Target, a helicase-associated domain-containing protein from Streptomyces: MKGSGPFLRGLAALQQYAQREGHVRVPRQWTEHLPTASTGAAGAAEGGGDVSAVRLGVWLSNTRQRRENLTGEQRQALAALGVDWAA

Starting binder, a 92-residue minibinder: SEERRIEIEVKGKNVTIKLVGTFEETKKGKYRFRSQVNITGNKKVDPELIALIKATGKPPETREYTEDQLIKEYKRNLVLAEFFAKVLEENQ

Folding the sequences together gives this model.
Amino acid sequence: MKGSGPFLRGLAALQQYAQREGHVRVPRQWTEHLPTASTGAAGAAEGGGDVSAVRLGVWLSNTRQRRENLTGEQRQALAALGVDWAA
Amino acid sequence: SEERRIEIEVKGKNVTIKLVGTFEETKKGKYRFRSQVNITGNKKVDPELIALIKATGKPPETREYTEDQLIKEYKRNLVLAEFFAKVLEENQ
């Protein structure tokens, strides 16, 4: 699946947001912070490092605009998170 | 209260993804749900992809769920596990 790393990163951030917030109405300027594998993770919460940061609001908006390029599997994953335009 | 465990297993050709969820009733009709993602058999898969997939399995442990919310989480986790298995298979 071409480009799956960036999509998976956005999807992981969206899942974390949805699990915390209970919905996927992400503000356009929202940045979500993911835990990193091991490097820098201990200080990431306080340092605000861009290493784990995802511009989730922008990512979701861009993904919607380009939704005709999504595979069926990508649509199903987004729909499972509650993204209504992906159903 | 008693902990209950559910496992969702998606087997691909070279990869197995197992989602392990535990449930604990905290109040009548309310549950704490924790999950994590275990990946096996992915010897030559991009470690960044593995790290991202594992990140999706660590929800905040303080959130309480109703039974309906748990059913939705189960369905969501199944679809996501199937998607992750396909991504991992396509990358090795």

The site is mostly helical. One target helix presents nonpolar F7, L8, L11 and A12, then polar Q15, Q19 and R20; another contributes the stretch from E73 to L81. The binder meets them with two helices and a loop. All structures and outcomes here are computed, so the effects are plausible but unverified. Each design is compared with the reference, the best so far, initially the starting binder.

For the Y65E+K86Y variant, which way does binding to the target move?

Prediction: Downward; binding deteriorates. Binder loop residue Y65 has no steady target contact, while K86 in helix 2 forms a salt bridge with target E73. Tyrosine cannot supply that positive charge, a possible cause, but the model cannot place this design confidently.

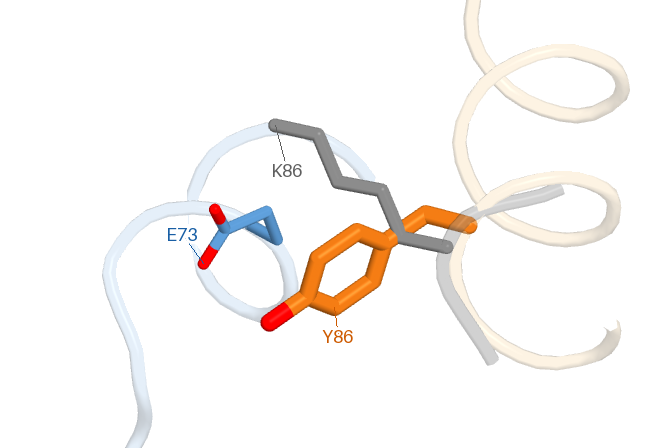
K86Y near target E73, with the old side chain gray, the new one orange and target residues blue. Dashes in these pictures mark polar contacts in a single prediction; the description keeps to bonds found in a majority of the models.

What does V87F+E90I do to complex formation?

Prediction: Complex formation is disfavoured. In binder helix 2, V87 grazes target M1 and S4, and E90 hydrogen-bonds to the M1 backbone. Phenylalanine adds bulk and isoleucine cannot make that side-chain bond, though the new arrangement is too uncertain to interpret.

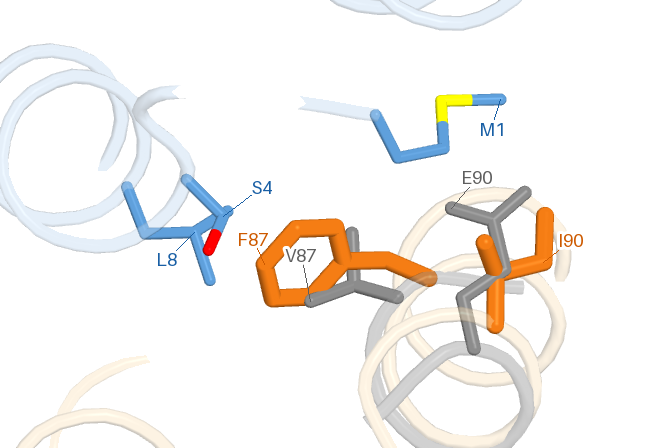
V87F+E90I with target M1, S4 and L8.

Should I expect K58N+R76I to change binding?

Prediction: Yes, greatly for the better. In the binder loop, K58 only brushes target Q19, whereas N58 makes a backbone hydrogen bond to it. In helix 2, I76 has less contact with target A80 and L81 than arginine does. Binder G57 and E73 also gain hydrogen bonds to Q19, and binder N77 to target Q15. The binder may settle closer to these glutamines, though neither substitution can be credited alone. This design becomes the reference.

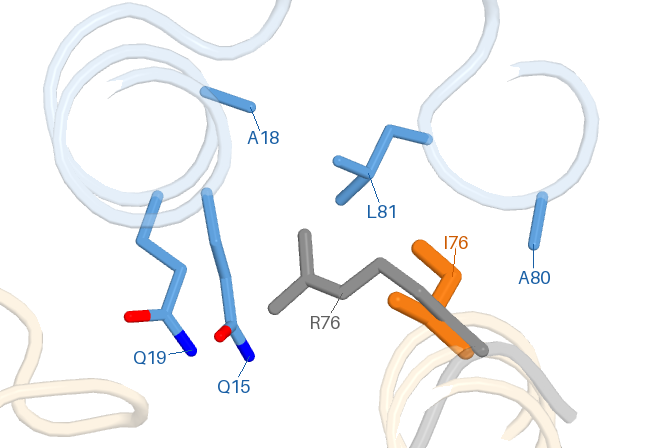
R76I with target Q15, A18, Q19, A80 and L81.

In which direction does P59H+Y65S shift binding?

Prediction: Sharply downward. Binder loop residue P59 rests against target Q19; histidine keeps that contact and hydrogen-bonds to Q15. Serine at loop position 65 gives up tyrosine's light touch on Q19. Binder L49 and A55 lose their packing on target L8 and P35, and T56 its hydrogen bond to Q15. Proline's rigidity may help hold this region in place.

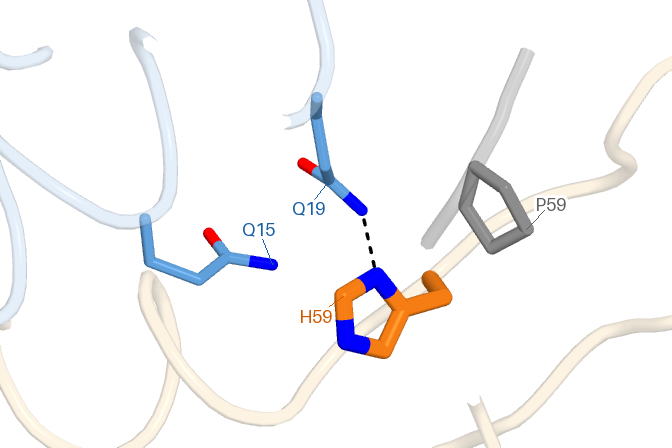
P59H with target Q15 and Q19, the old binder laid onto the new pose.

How does N58D+L80F affect complex formation?

Prediction: It is disfavoured. Aspartate at binder loop position 58 loses the backbone bond to target Q19. In helix 2, F80 meets the same target residues as leucine: L11, Q15, A77 and L81. Binder R63 gains contact with Q19, but T56, G57 and P60 lose interactions along the target's Q15 to R20 stretch, suggesting a disturbed loop.

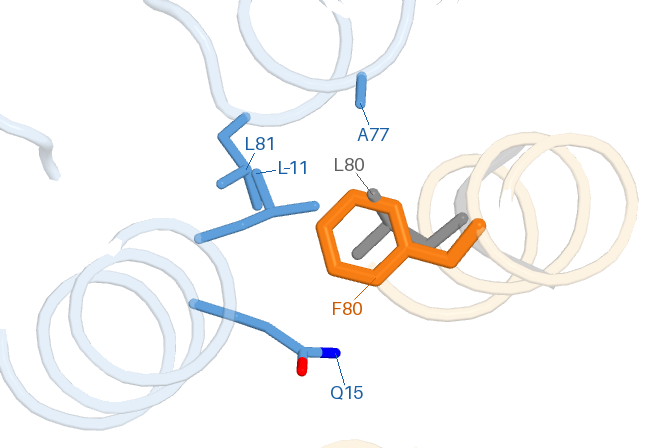
L80F with target L11, Q15, A77 and L81.

Does E73Q+V79T leave binding intact or change it?

Prediction: It changes it for the better. Both positions lie in binder helix 2. Q73 only skims target Q15 and Q19, giving up glutamate's hydrogen bond to Q19. T79 keeps valine's contact with target A80 but not Q76. Hydrogen bonds from binder T56, G57 and N58 also disappear, so the contacts do not explain the gain. Both substitutions enter the reference.

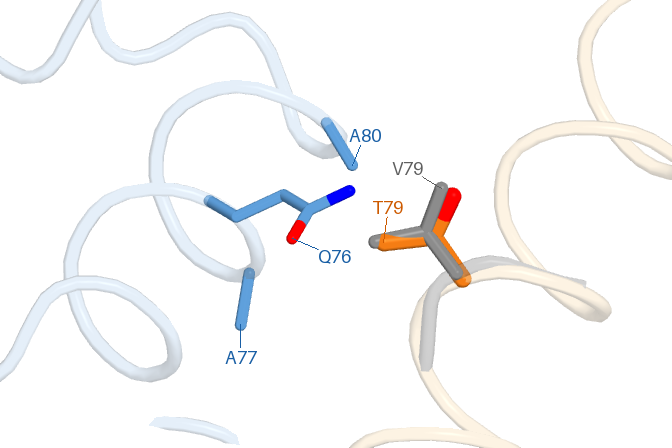
V79T with target Q76, A77 and A80.

For A55Y+L80Y, does binding go up or down?

Prediction: Down, by a large margin. In binder helix 1, Y55 keeps alanine's contact with target P35, reaches L34 and hydrogen-bonds to Q16. In helix 2, Y80 trades leucine's contact with target Q15 for L81 and a bond to the A77 backbone. Binder L52, T56 and T79 each lose packing, so the larger rings may push neighbouring residues off the target.

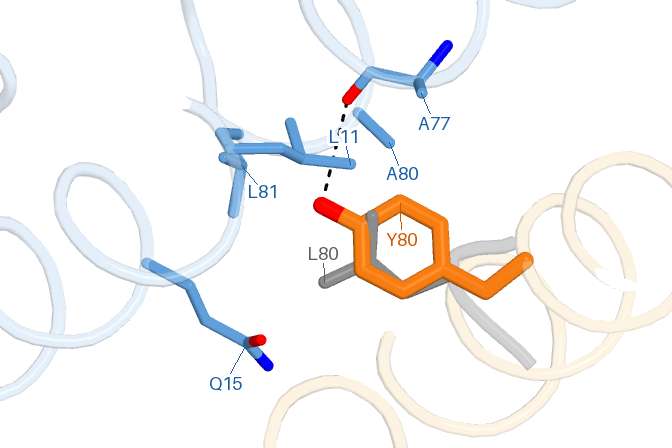
L80Y with target L11, Q15, A77, A80 and L81.

What is the outcome of Q36T+L52I for complex formation?

Prediction: Complex formation is favoured. Binder position 36, in strand 3, has no steady target contact before or after. In helix 1, I52 keeps leucine's contacts with target L8 and R9 but leaves A12, while binder F83 gains packing on L8. A better nonpolar fit around L8 is plausible, as is threonine's preference for strands. This design is now the reference.

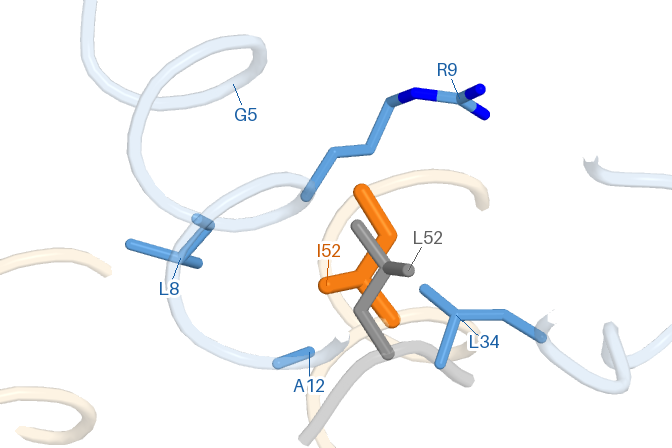
L52I with target G5, L8, R9, A12 and L34.

Should I expect F23Y+A55G to alter binding?

Prediction: Yes, for the worse. Binder position 23, in strand 2, stays clear of the target. In helix 1, glycine removes the methyl group resting on target P35, leaving only faint contact with P35 and Q16. Binder L80 and V87 gain contacts, but F83 loses target L8. Glycine's flexibility may also loosen the helix.

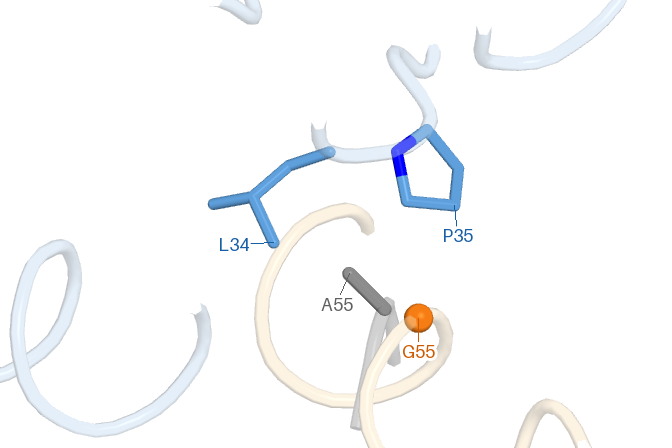
A55G with target L34 and P35.

Which way does T56M+P59M move binding?

Prediction: Steeply downward. In binder helix 1, M56 keeps threonine's contacts with target A12 and Q15, adding L11 and a backbone bond to Q15. In the loop, M59 lies against target Q19 as proline does. Binder F83 and E90 pick up target M1, but L80 loses L11 and N77 its bond to Q15. M56 may intrude on space that helix 2 uses.

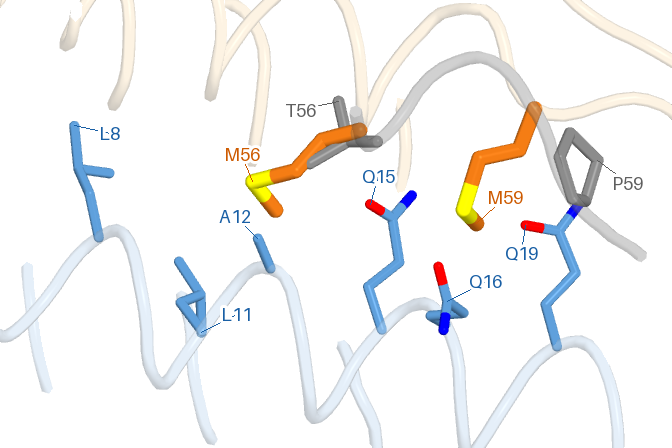
T56M+P59M with target L8, L11, A12, Q15, Q16 and Q19.

What effect does V45L+T56M have on complex formation?

Prediction: It is disfavoured. Binder loop position 45 makes no steady target contact with either side chain. M56 again reaches target L11, and binder L80 again loses it, supporting the idea that they compete. The milder decline suggests that replacing P59 adds a cost of its own in the previous design.

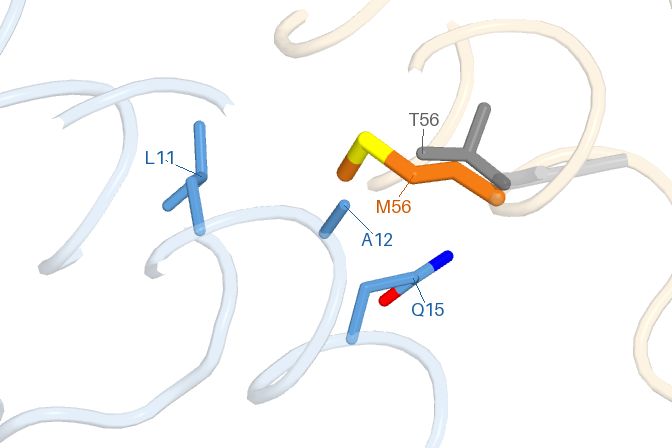
T56M with target L11, A12 and Q15.

Will T56S+Q73E leave binding as it is?

Prediction: No, it changes it for the worse. Lacking threonine's methyl group, binder S56 leaves target A12 and hardly reaches Q15. Restoring glutamate at binder position 73 brings back its hydrogen bond to target Q19, and those from G57 and N58 return too. These bonds apparently do not guarantee a better design, and the packing lost at 56 may matter more.

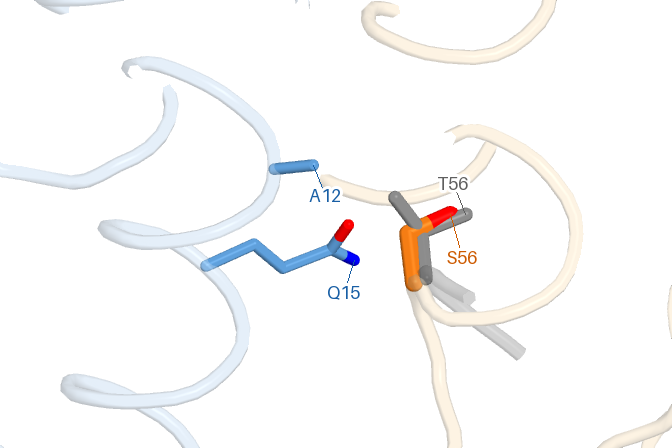
T56S with target A12 and Q15.

For E48D+T62Y, what is the direction of any change in binding?

Prediction: Strongly downward. Binder E48 in helix 1 and T62 in the loop lightly touch target R9 and R20, respectively; neither replacement keeps a steady contact. Shorter aspartate may hold its charge farther from R9, but such small contact changes do not account for so large a decline.

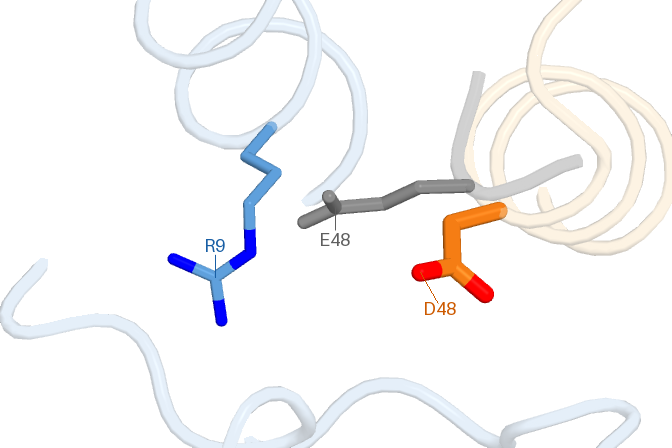
E48D with target R9.

How does complex formation respond to E48L+L80Y?

Prediction: It is heavily disfavoured. Leucine removes the binder's negative charge near target R9, and tyrosine puts a bulky, polar-tipped ring where binder L80 fits against target L11, Q15 and A77. No reliable pose emerges, so the new contacts are unknown. Both designs containing L80Y fall far behind, suggesting a poor fit.

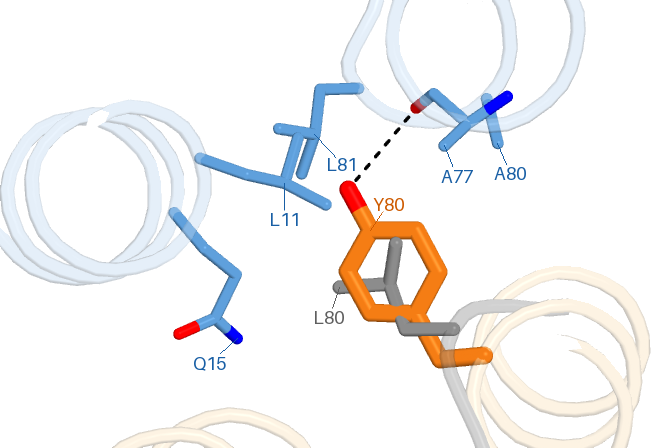
L80Y with target L11, Q15, A77, A80 and L81.

Should I expect A51E+F84L to preserve binding or change it?

Prediction: Change it, much for the worse. In binder helix 1, E51 contacts target A37 as alanine does, but brings a charge to that nonpolar contact. In helix 2, L84 scarcely reaches target L8, which phenylalanine packs against, and binder L80 loses target L11. Thinner nonpolar packing is a likely contributor.

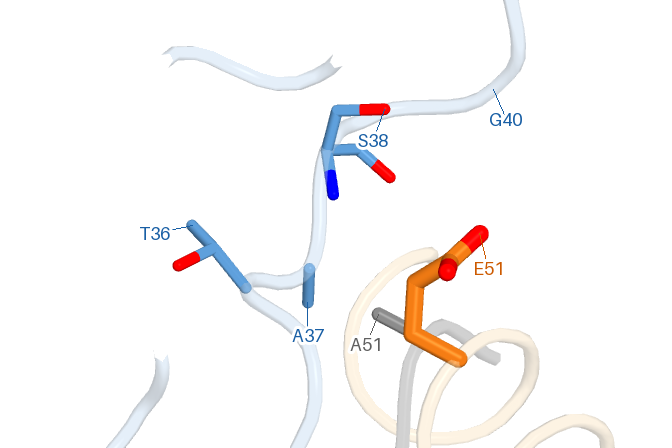
A51E with target T36, A37, S38 and G40.

Does V37I+F83L send binding upward or downward?

Prediction: Downward. Binder position 37, in strand 3, remains away from the target. F83 in helix 2 spans target F7, L8, L11, E73, Q74 and A77, while leucine retains only E73. New contacts from binder T56, T79 and V87 apparently cannot make up for the missing ring between the target's helices.

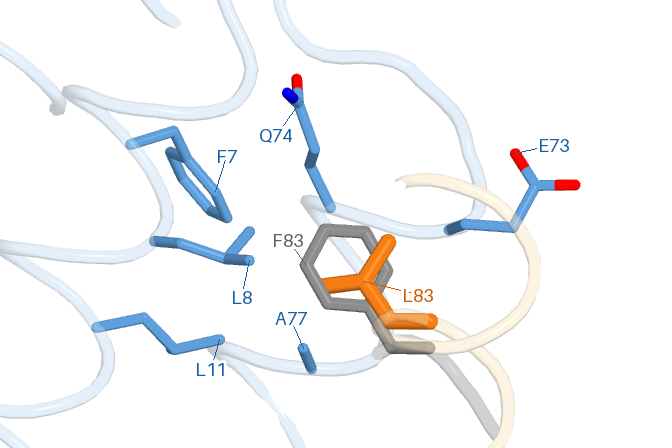
F83L with target F7, L8, L11, E73, Q74 and A77.

What does T56H+T79W mean for complex formation?

Prediction: It is strongly disfavoured. Binder T56 in helix 1 and T79 in helix 2 sit against target A12 and A80, respectively, with T56 also meeting Q15. Rings may be too large for these close approaches, but the model finds no dependable placement to confirm this.

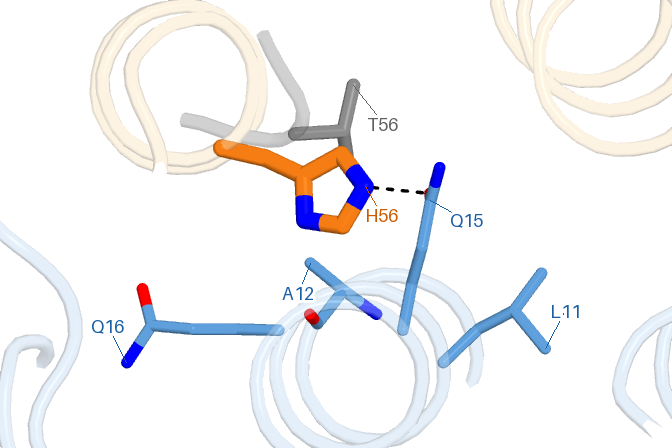
T56H with target L11, A12, Q15 and Q16.

The best design overall carries Q36T+L52I+K58N+E73Q+R76I+V79T. It is predicted to bind far better than the start, with a confidently modelled interface.

Final binder: SEERRIEIEVKGKNVTIKLVGTFEETKKGKYRFRSTVNITGNKKVDPELIAIIKATGNPPETREYTEDQLIKQYKINLTLAEFFAKVLEENQ

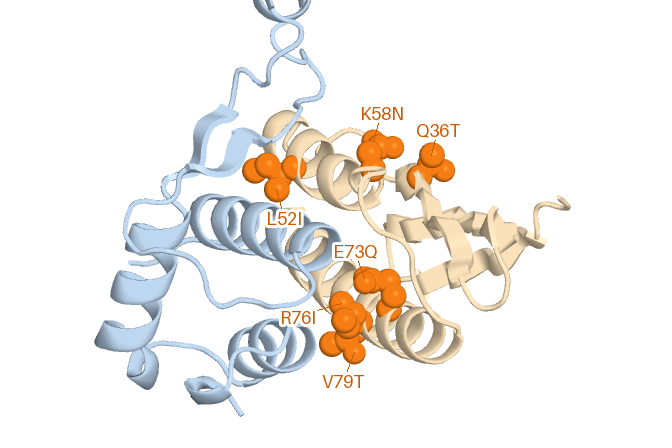
The final complex, with the target pale blue, the binder pale orange and side chains that differ from the start as orange spheres.

The predictions favour a binder that covers the target's nonpolar patch with closely fitted side chains. Aromatic F83 lies between the target helices, I52, I53, F84 and V87 surround target L8, and aliphatic L80 meets target L11 and A77. Compact residues suit the close approaches: binder A51 and A55 against target A37 and P35, and threonines 56 and 79 against target A12 and A80.

At the polar edges, the favoured design has binder N77 hydrogen-bonding to target Q15, R63 to the Q19 backbone, and positive K86 pairing with target E73. Prolines 59 and 60 rest on target Q19 and R20. It also keeps N58, I76 and neutral Q73 in the binder, though their individual roles are unresolved.

Because substitutions come in pairs, single-position lessons remain inferences. The predictions argue against rings at binder positions 55, 56, 79 and 80, lengthening or trimming T56, shrinking F83 or F84, and replacing P59 or E48. Above all, they discourage adding hydrogen bonds at the expense of existing packing.